# Side-chain swaps in a minibinder against a phage tail terminator-like protein

The target was a phage tail terminator-like protein from an unclassified Roseovarius, possibly a single domain of the full protein.

Target sequence: MNTKDIRNALKSRLVSANIGPNRAHPNVEPTGGRPFFEMSFTGIDREGGTLKGNEILSETGQFTAVVVVDQGGGEDDALDYADAVAALFPEGQRITITDGEIVIRRPAEIRGGYPTDADYRVPVAVFYRAKAD

The site combined a helical face with an exposed strand and an adjoining loop, and the starting design was a 94-residue minibinder.

Starting binder sequence: SRPERVIQMVRDAFPNNPLGPKYKLEIVGWVFGEGDDDDGGLLIIIFNITKNGYPEVVVVFIDEDDSDDEIRKKIRKAIRLAFESIEEYLEENQ

This is the structural model for those sequences.
């Protein structure tokens, strides 16, 4: 199990749900328009545990999906998208991957929305732990 | 297309035993992801396996150069691991 597999699984879960933002829909070319998600991984802690090497036994981290909408009119829509993201990753949800499993450790956290120069943003933090088989 | 062929392999590998445990397959979709540094695209298949209302999410990674036999092996392994995870969850919560 490696970090890329974990990231691909979590990203793919979100993208394949087709819950609105169009940056990375399955089977279509990405667009740059709003709404869309920005996705990132932060706070990664890794635990090695094999006597034979540096193989990862577990990884605990945070996957953040930022809902991005137009300013002025889209703030209620941003919260609806954020709720949909949180519903994809309920506490206890298991996601099987080839060499391990991802478990959502606690309810997703919908953080305070904020304006930028161009848009309005609502971060959704998803808290996971991955364990190698 | 290759994604549709692989999805059909998932359906074909899924057990259909009317006397066995009742698992339900739902294909969620596919996406292309980033592979390793020097290989081509990565095909990612996502499906749900549900028993007693509990949906296990299953993600299978198909490399560009995987043969059909390798793909089938990956799918069968993922389904087996998902069944094991579902039964562990249900046992812990019943």
């Amino acid at each position: 199990m490696n970090t890329k597999d974990i990231r691909n699984a979590l990203k793919s879960r979100l993208v394949s749900a087709n819950i609105g933002p169009n940056r990375a829909h399955p089977n279509v070319e990405p667009t740059g328009g709003r709404p869309f998600f920005e996705m990132s991984f932060t706070g990664i802690d890794r635990e090695g545990g094999t006597l034979k090497g540096n193989e990862i036994l577990s990884e605990t981290g945070q996957f953040t999906a930022v809902v991005v909408v137009d300013q002025g009119g889209g703030e209620d829509d941003a919260l609806d998208y954020a709720d949909a993201v949180a519903a994809l990753f309920p506490e206890g949800q298991r996601i099987t991957i080839t060499d391990g499993e991802i478990v959502i450790r606690r309810p997703a956290e919908i953080r305070g929305g904020y304006p930028t120069d161009a848009d309005y943003r609502v971060p959704v933090a998803v808290f996971y732990r991955a364990k190698a088989d | 297309s290759r994604p549709e062929r692989v999805i059909q392999m998932v359906r074909d590998a899924f057990p259909n035993n009317p006397l066995g445990p009742k698992y339900k397959l739902e294909i969620v979709g596919w996406v292309f992801g980033e592979g390793d540094d020097d290989d081509g695209g990565l095909l990612i298949i996502i499906f749900n396996i549900t028993k007693n209302g509990y949906p296990e999410v299953v993600v299978v990674f198909i490399d560009e150069d995987d043969s059909d036999d390798e793909i089938r092996k990956k799918i069968r392994k993922a389904i087996r691991l998902a069944f094991e995870s579902i039964e562990e969850y249900l046992e812990e919560n019943q």

All structures were computer models of the two proteins together, and all outcomes were predicted from them rather than measured.

In the starting model, the binder's third strand paired with the target strand at Arg94 and Thr96. Side chains from the binder's sheet covered the target helix around Asn8, Ala9 and Ser12, while the binder's second helix reached target Arg94, Asp99 and Glu101. Each variant carried one or more swaps in the working design, meaning the best binder up to that point.

## 1. Positions 49 and 57

With leucine in place of Ile49 and proline in place of Val57, predicted binding was greatly weakened relative to the working design. Binder Ile49 had no steady target contact, but Val57 lay against target Arg13 and Ile95 and made backbone hydrogen bonds with Arg94 and Thr96. The variant could not be placed with confidence. Proline lacks a backbone NH and may have broken the strand pairing, although neither swap was tested alone.

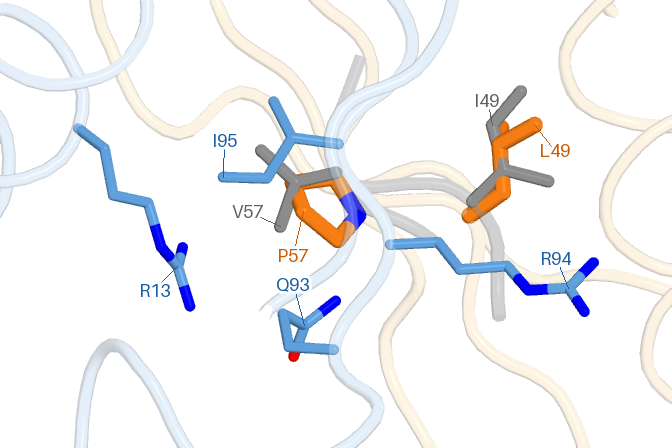
Proline in place of Val57 and leucine in place of Ile49, overlaid on the earlier pose, with old side chains gray, new ones orange, and target Arg13, Gln93, Arg94 and Ile95 blue. These views use one predicted model apiece and draw its polar contacts as dashes; only those that persist from model to model count as bonds in the text.

## 2. Position 31

Isoleucine in place of Val31 yielded a binder predicted to be about equivalent to the working design. Both side chains rested on target Ser12 and Val15, and elsewhere binder Tyr89 gained contact with target Arg94. The position apparently had room for another methyl group but little use for it, and valine stayed.

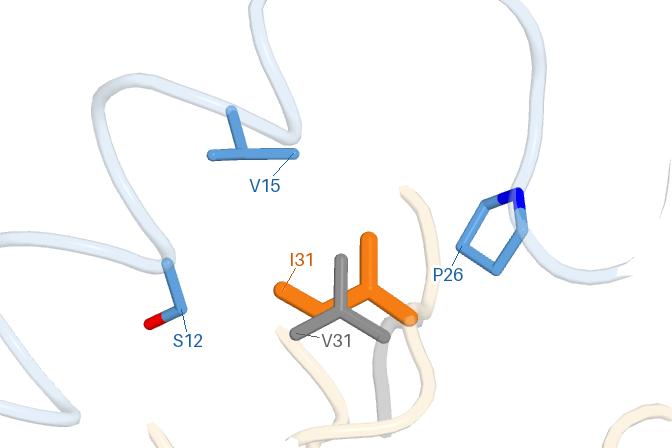
Isoleucine in place of Val31, with target Ser12, Val15 and Pro26.

## 3. Positions 48 and 58

For predicted binding, arginine in place of Asn48 with isoleucine in place of Val58 was very harmful. Binder Asn48 had grazed target Arg13, and binder Val58 had leaned on target Thr96. No reliable pose emerged. Repulsion between the arginines and crowding at the paired strands were both plausible causes.

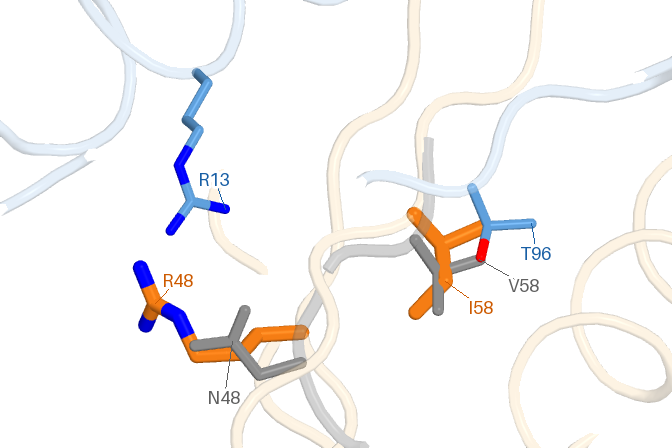
Arginine in place of Asn48 and isoleucine in place of Val58, with target Arg13 and Thr96.

## 4. Positions 57 and 85

The interface with phenylalanine in place of Val57 and glutamate in place of Ser85 was predicted to be far worse than that of the working design. Binder Val57 had fitted against target Arg13 and Ile95, while binder Ser85 hydrogen-bonded to target Arg94 and Glu101. The new complex was too uncertain to interpret. The ring may have been too large, or the added carboxylate may have repelled target Glu101.

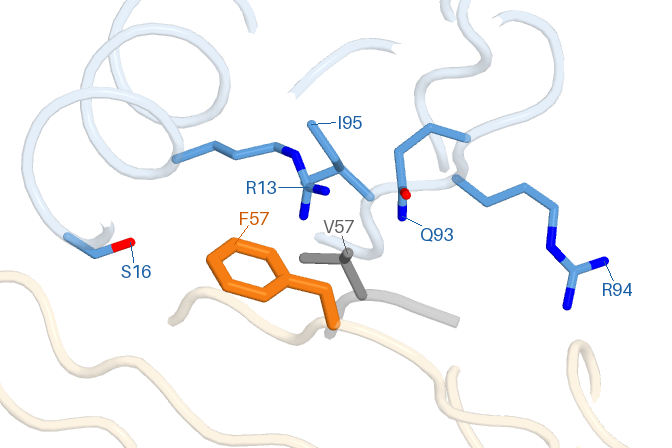
Phenylalanine in place of Val57, with target Arg13, Ser16, Arg94 and Ile95.

## 5. Position 89

With phenylalanine in place of Tyr89, predicted binding was essentially unchanged. The tyrosine had only brushed target Arg94, whereas phenylalanine packed against it. The hydroxyl seemed dispensable, but the closer contact brought no evident gain, and the swap was not kept.

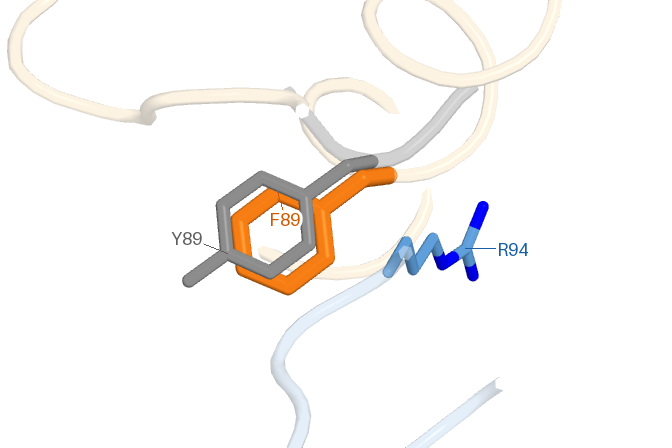
Phenylalanine in place of Tyr89, with target Arg94.

## 6. Positions 57 and 61

Leucine in place of Val57 and tryptophan in place of Phe61 yielded a binder predicted to be much looser. Binder Val57 had sat within the strand pairing, and binder Phe61 had covered target Asp5, Asn8, Ala9 and Ile97. The variant found no dependable position. Leucine lacks the beta branching that favors strands, and tryptophan needs more room than phenylalanine, so either could have contributed.

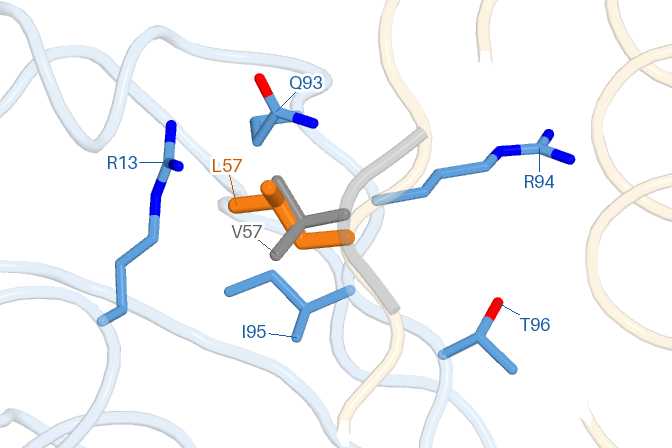
Leucine in place of Val57, overlaid on the earlier pose, with target Arg13 and Gln93 through Thr96.

## 7. Positions 31 and 61

For binding to the target, alanine in place of Val31 with leucine in place of Phe61 was predicted to be harmful. The original side chains had covered separate parts of the target helix, the valine at Ser12 and Val15 and the phenylalanine at Asp5, Asn8 and Ala9. Shrinking both may have removed too much packing, although the resulting pose was too doubtful to show this.

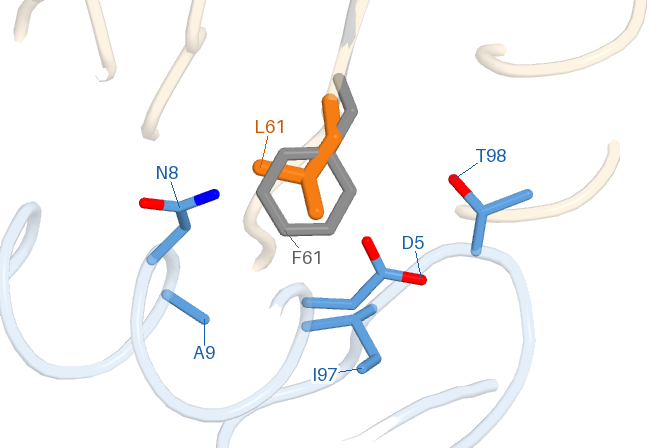
Leucine in place of Phe61, with target Asp5, Asn8, Ala9 and Ile97.

## 8. Positions 34 and 61

The modelled interface with methionine in place of Glu34 and leucine in place of Phe61 was about equal to that of the working design. Binder position 34 lost its backbone hydrogen bond to target Asn8. The leucine still touched target Asp5 and Asn8 but no longer Ala9 or Ile97, while binder Asp39 gained contact with target Lys4. Tolerance of leucine here suggested that the previous loss involved the alanine at binder position 31, alone or in combination. Neither swap was kept.

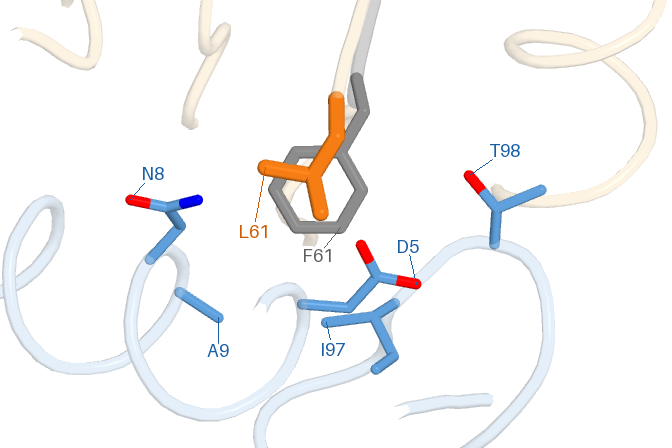
Leucine in place of Phe61, with target Asp5, Asn8, Ala9, Ile97 and Thr98.

## 9. Position 28

With phenylalanine in place of Val28, predicted binding was weakened. This valine, in the binder's first strand, had made only marginal contact with target Ser16, and the variant gave no trustworthy complex. The ring may have been hard to accommodate, but so light a contact did not explain the loss.

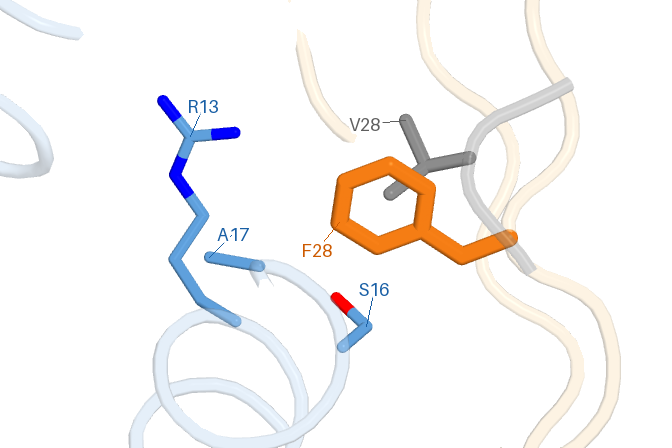
Phenylalanine in place of Val28, overlaid on the earlier pose, with target Arg13, Ser16 and Ala17.

## 10. Position 56

Methionine in place of Glu56 yielded a binder expected to be far looser. The glutamate, in the binder's third strand, had lain against target Arg94 and hydrogen-bonded to Thr96, close to the like charge of target Glu101. Methionine removed that charge, yet left no convincing pose. Its side chain is a poor hydrogen-bond partner, so losing the polar link to target Thr96 probably mattered.

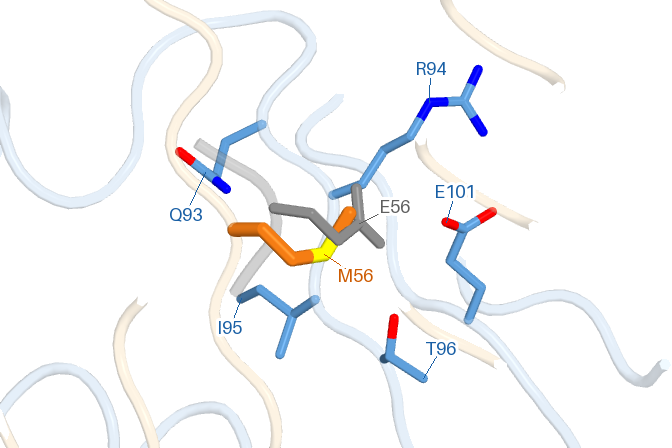
Methionine in place of Glu56, with target Arg94, Thr96 and Glu101.

## 11. Positions 42 and 85

For predicted binding, histidine in place of Leu42 with threonine in place of Ser85 was strongly harmful. Binder Leu42, in a loop, had scarcely reached target Asn8, whereas binder Ser85 had bonded to target Arg94 and Glu101. The variant's placement was unresolved. Threonine keeps a hydroxyl, but its methyl group could have disturbed those bonds or the binder helix. An effect of the histidine could not be excluded.

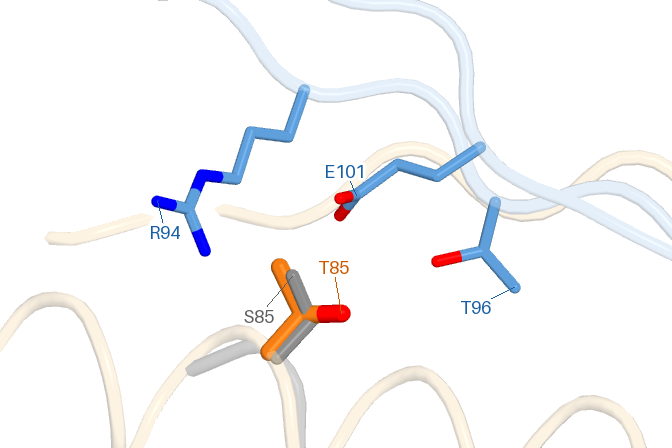
Threonine in place of Ser85, overlaid on the earlier pose, with target Arg94, Thr96 and Glu101.

## 12. Positions 34 and 88

The computed interface with asparagine in place of Glu34 and tyrosine in place of Glu88 was far worse than that of the working design. Binder Glu34 had made a backbone hydrogen bond to target Asn8, and binder Glu88 a salt bridge with target Arg94. No new contacts could be assigned reliably. Since position 34 had tolerated methionine, the tyrosine was a reasonable suspect, though unproven. The starting sequence remained the working design.

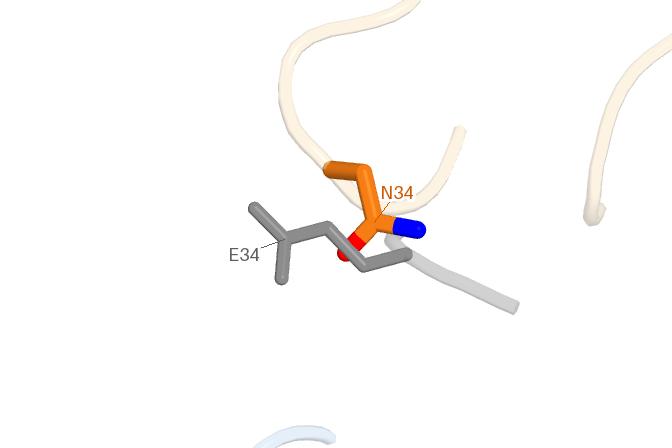
Asparagine in place of Glu34, overlaid on the earlier pose, with no target residue near enough to draw.

## 13. Position 56

With glutamine in place of Glu56, predicted binding was greatly improved. Glutamine preserved the packing against target Arg94 and the hydrogen bond to Thr96, and added a hydrogen bond to target Glu101. An amide has nearly the shape of a carboxylate but is neutral and can donate hydrogen bonds, so the swap probably turned a repulsion into an attraction. The contrast with methionine suggested that removing the charge helped only when polarity was retained. This variant became the working design.

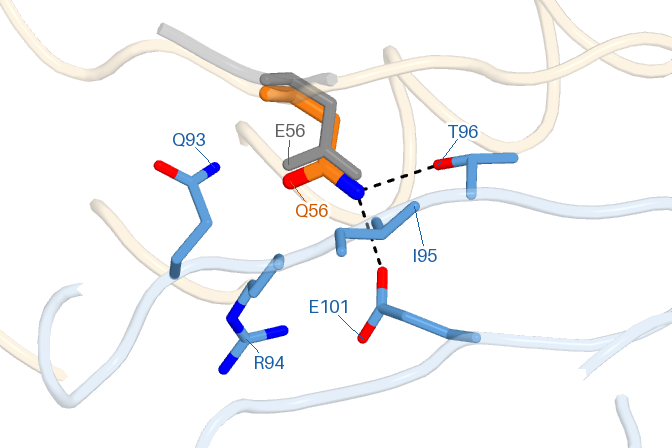
Glutamine in place of Glu56, with target Arg94, Thr96 and Glu101.

## 14. Positions 57 and 58

Proline in place of Val57 and leucine in place of Val58, applied to the new working design, yielded a much looser binder in the prediction. Binder Val57 had contacted target Arg13, Gln93 and Ile95 and paired with the target backbone, while binder Val58 touched target Thr96. As in the earlier proline variant, no credible pose remained. Disrupted strand pairing was again a likely cause, with the leucine's share unknown.

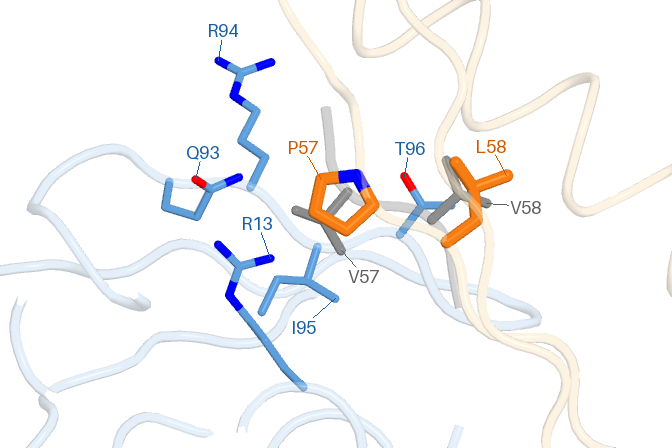
Proline in place of Val57 and leucine in place of Val58, with target Arg13 and Gln93 through Thr96.

## 15. Positions 46 and 61

For modelled binding, valine in place of Ile46 with glutamine in place of Phe61 was very harmful. Binder Ile46 had rested on target Ser12, and binder Phe61 had spanned the target helix and Ile97. The variant's binding mode was uncertain. Both swaps reduced nonpolar surface, which may have loosened the sheet's hold on the target helix.

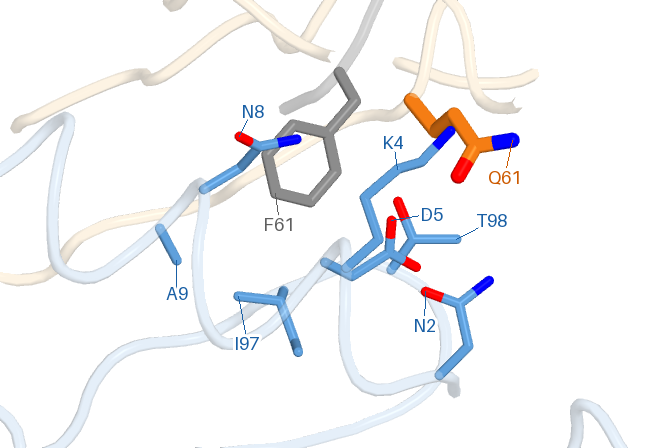
Glutamine in place of Phe61, overlaid on the earlier pose, with target Asp5, Asn8, Ala9 and Ile97.

## 16. Positions 46 and 57

The interface with leucine in place of Ile46 and isoleucine in place of Val57 was predicted to be better than that of the working design. Binder Leu46, in the second strand, kept the contact with target Ser12 and also reached Arg13. Binder Ile57 retained valine's packing partners and backbone hydrogen bonds, adding a carbon while remaining beta-branched. Together they may have filled the space around target Arg13 more fully, though neither could be credited alone. Both were carried forward.

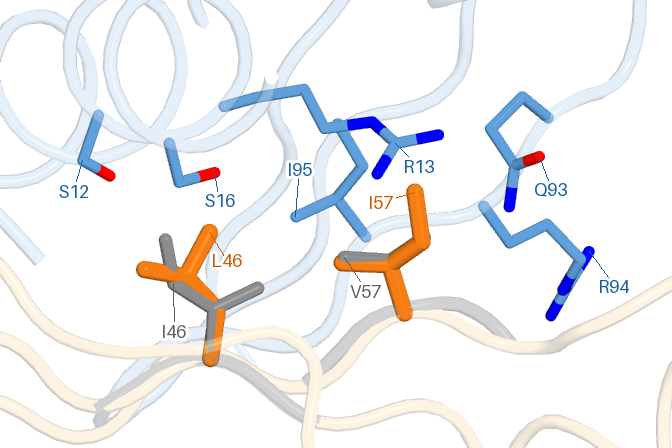
Isoleucine in place of Val57 and leucine in place of Ile46, with target Ser12, Arg13, Gln93 and Ile95.

## 17. Positions 55 and 62

With threonine in place of Pro55 and valine in place of Ile62, predicted binding was about unchanged. Binder position 55 kept its hydrogen bond to target Gln93, plausibly because that bond used the backbone, and position 62 had no steady target contact before or after. Binder Glu92 gained a salt bridge with target Arg94 without evident benefit. Neither swap was retained.

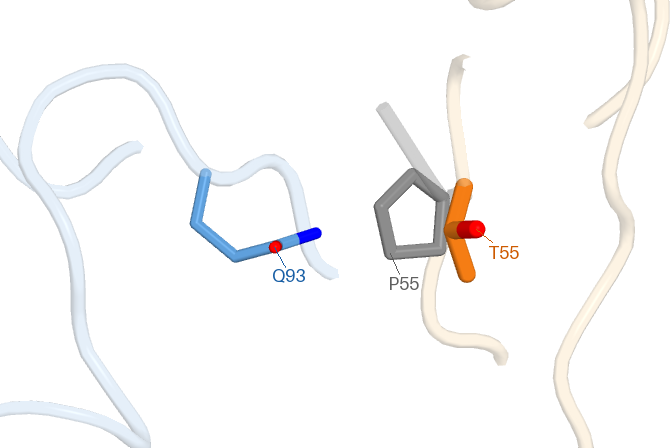
Threonine in place of Pro55, with target Gln93.

## 18. Position 85

Lysine in place of Ser85 yielded a binder predicted to be far looser. Serine's hydrogen bonds to target Arg94 and Glu101 gave way to glancing contacts with target Thr96, Gly100, Glu101 and Asp133. The binder shifted, losing the salt bridge from its Glu34 to target Lys11, the backbone bond from its Pro55 to target Gln93, and the contact of its Phe61 with target Ala9. Despite the nearby acidic residues, lysine was probably too long for this space, and serine stayed.

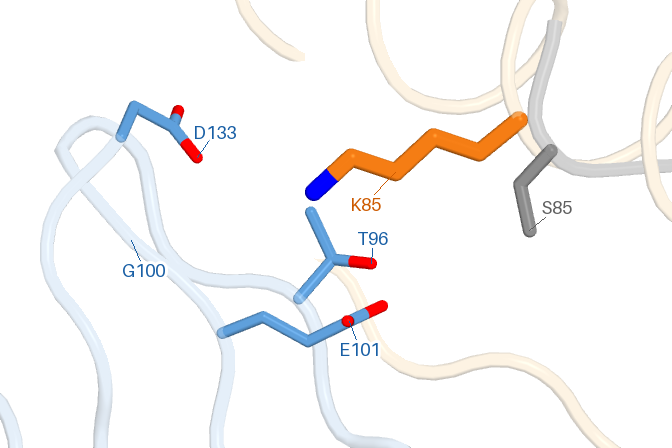
Lysine in place of Ser85, with the earlier binder laid onto the variant's pose beside target Thr96, Gly100, Glu101 and Asp133.

## The final design and the target's preferences

The best design was variant 16, with leucine in place of Ile46, glutamine in place of Glu56 and isoleucine in place of Val57. Its predicted binding was far better than that of the starting design, and its interface was modelled with confidence.

Final binder sequence: SRPERVIQMVRDAFPNNPLGPKYKLEIVGWVFGEGDDDDGGLLIILFNITKNGYPQIVVVFIDEDDSDDEIRKKIRKAIRLAFESIEEYLEENQ

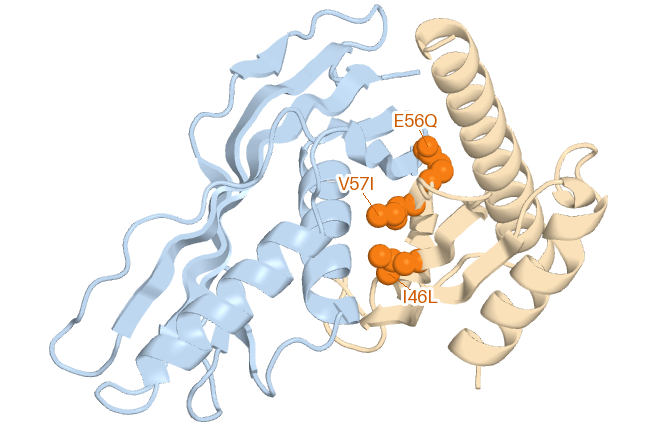
The whole final complex, with the target pale blue, the binder pale orange and the side chains that differ from the start as orange spheres.

The predictions favored a binder strand paired with target Arg94 and Thr96 through the backbone of binder positions 57 and 59. Beside it, they favored nonpolar cover for the target helix: a beta-branched residue at 57, best as isoleucine alongside leucine at 46, with valine or isoleucine at 31 and phenylalanine at 61, where leucine was tolerated in one pairing. Near target Arg94, Thr96 and Glu101, they favored neutral hydrogen-bonding side chains, namely glutamine at binder position 56 and a small serine at 85.

Single swaps argued against glutamate or methionine at binder position 56, lysine at 85 and phenylalanine at 28. Paired swaps argued, less directly, against proline, leucine or phenylalanine at 57, larger side chains at 58 or 85, tryptophan or glutamine at 61, and alanine at 31.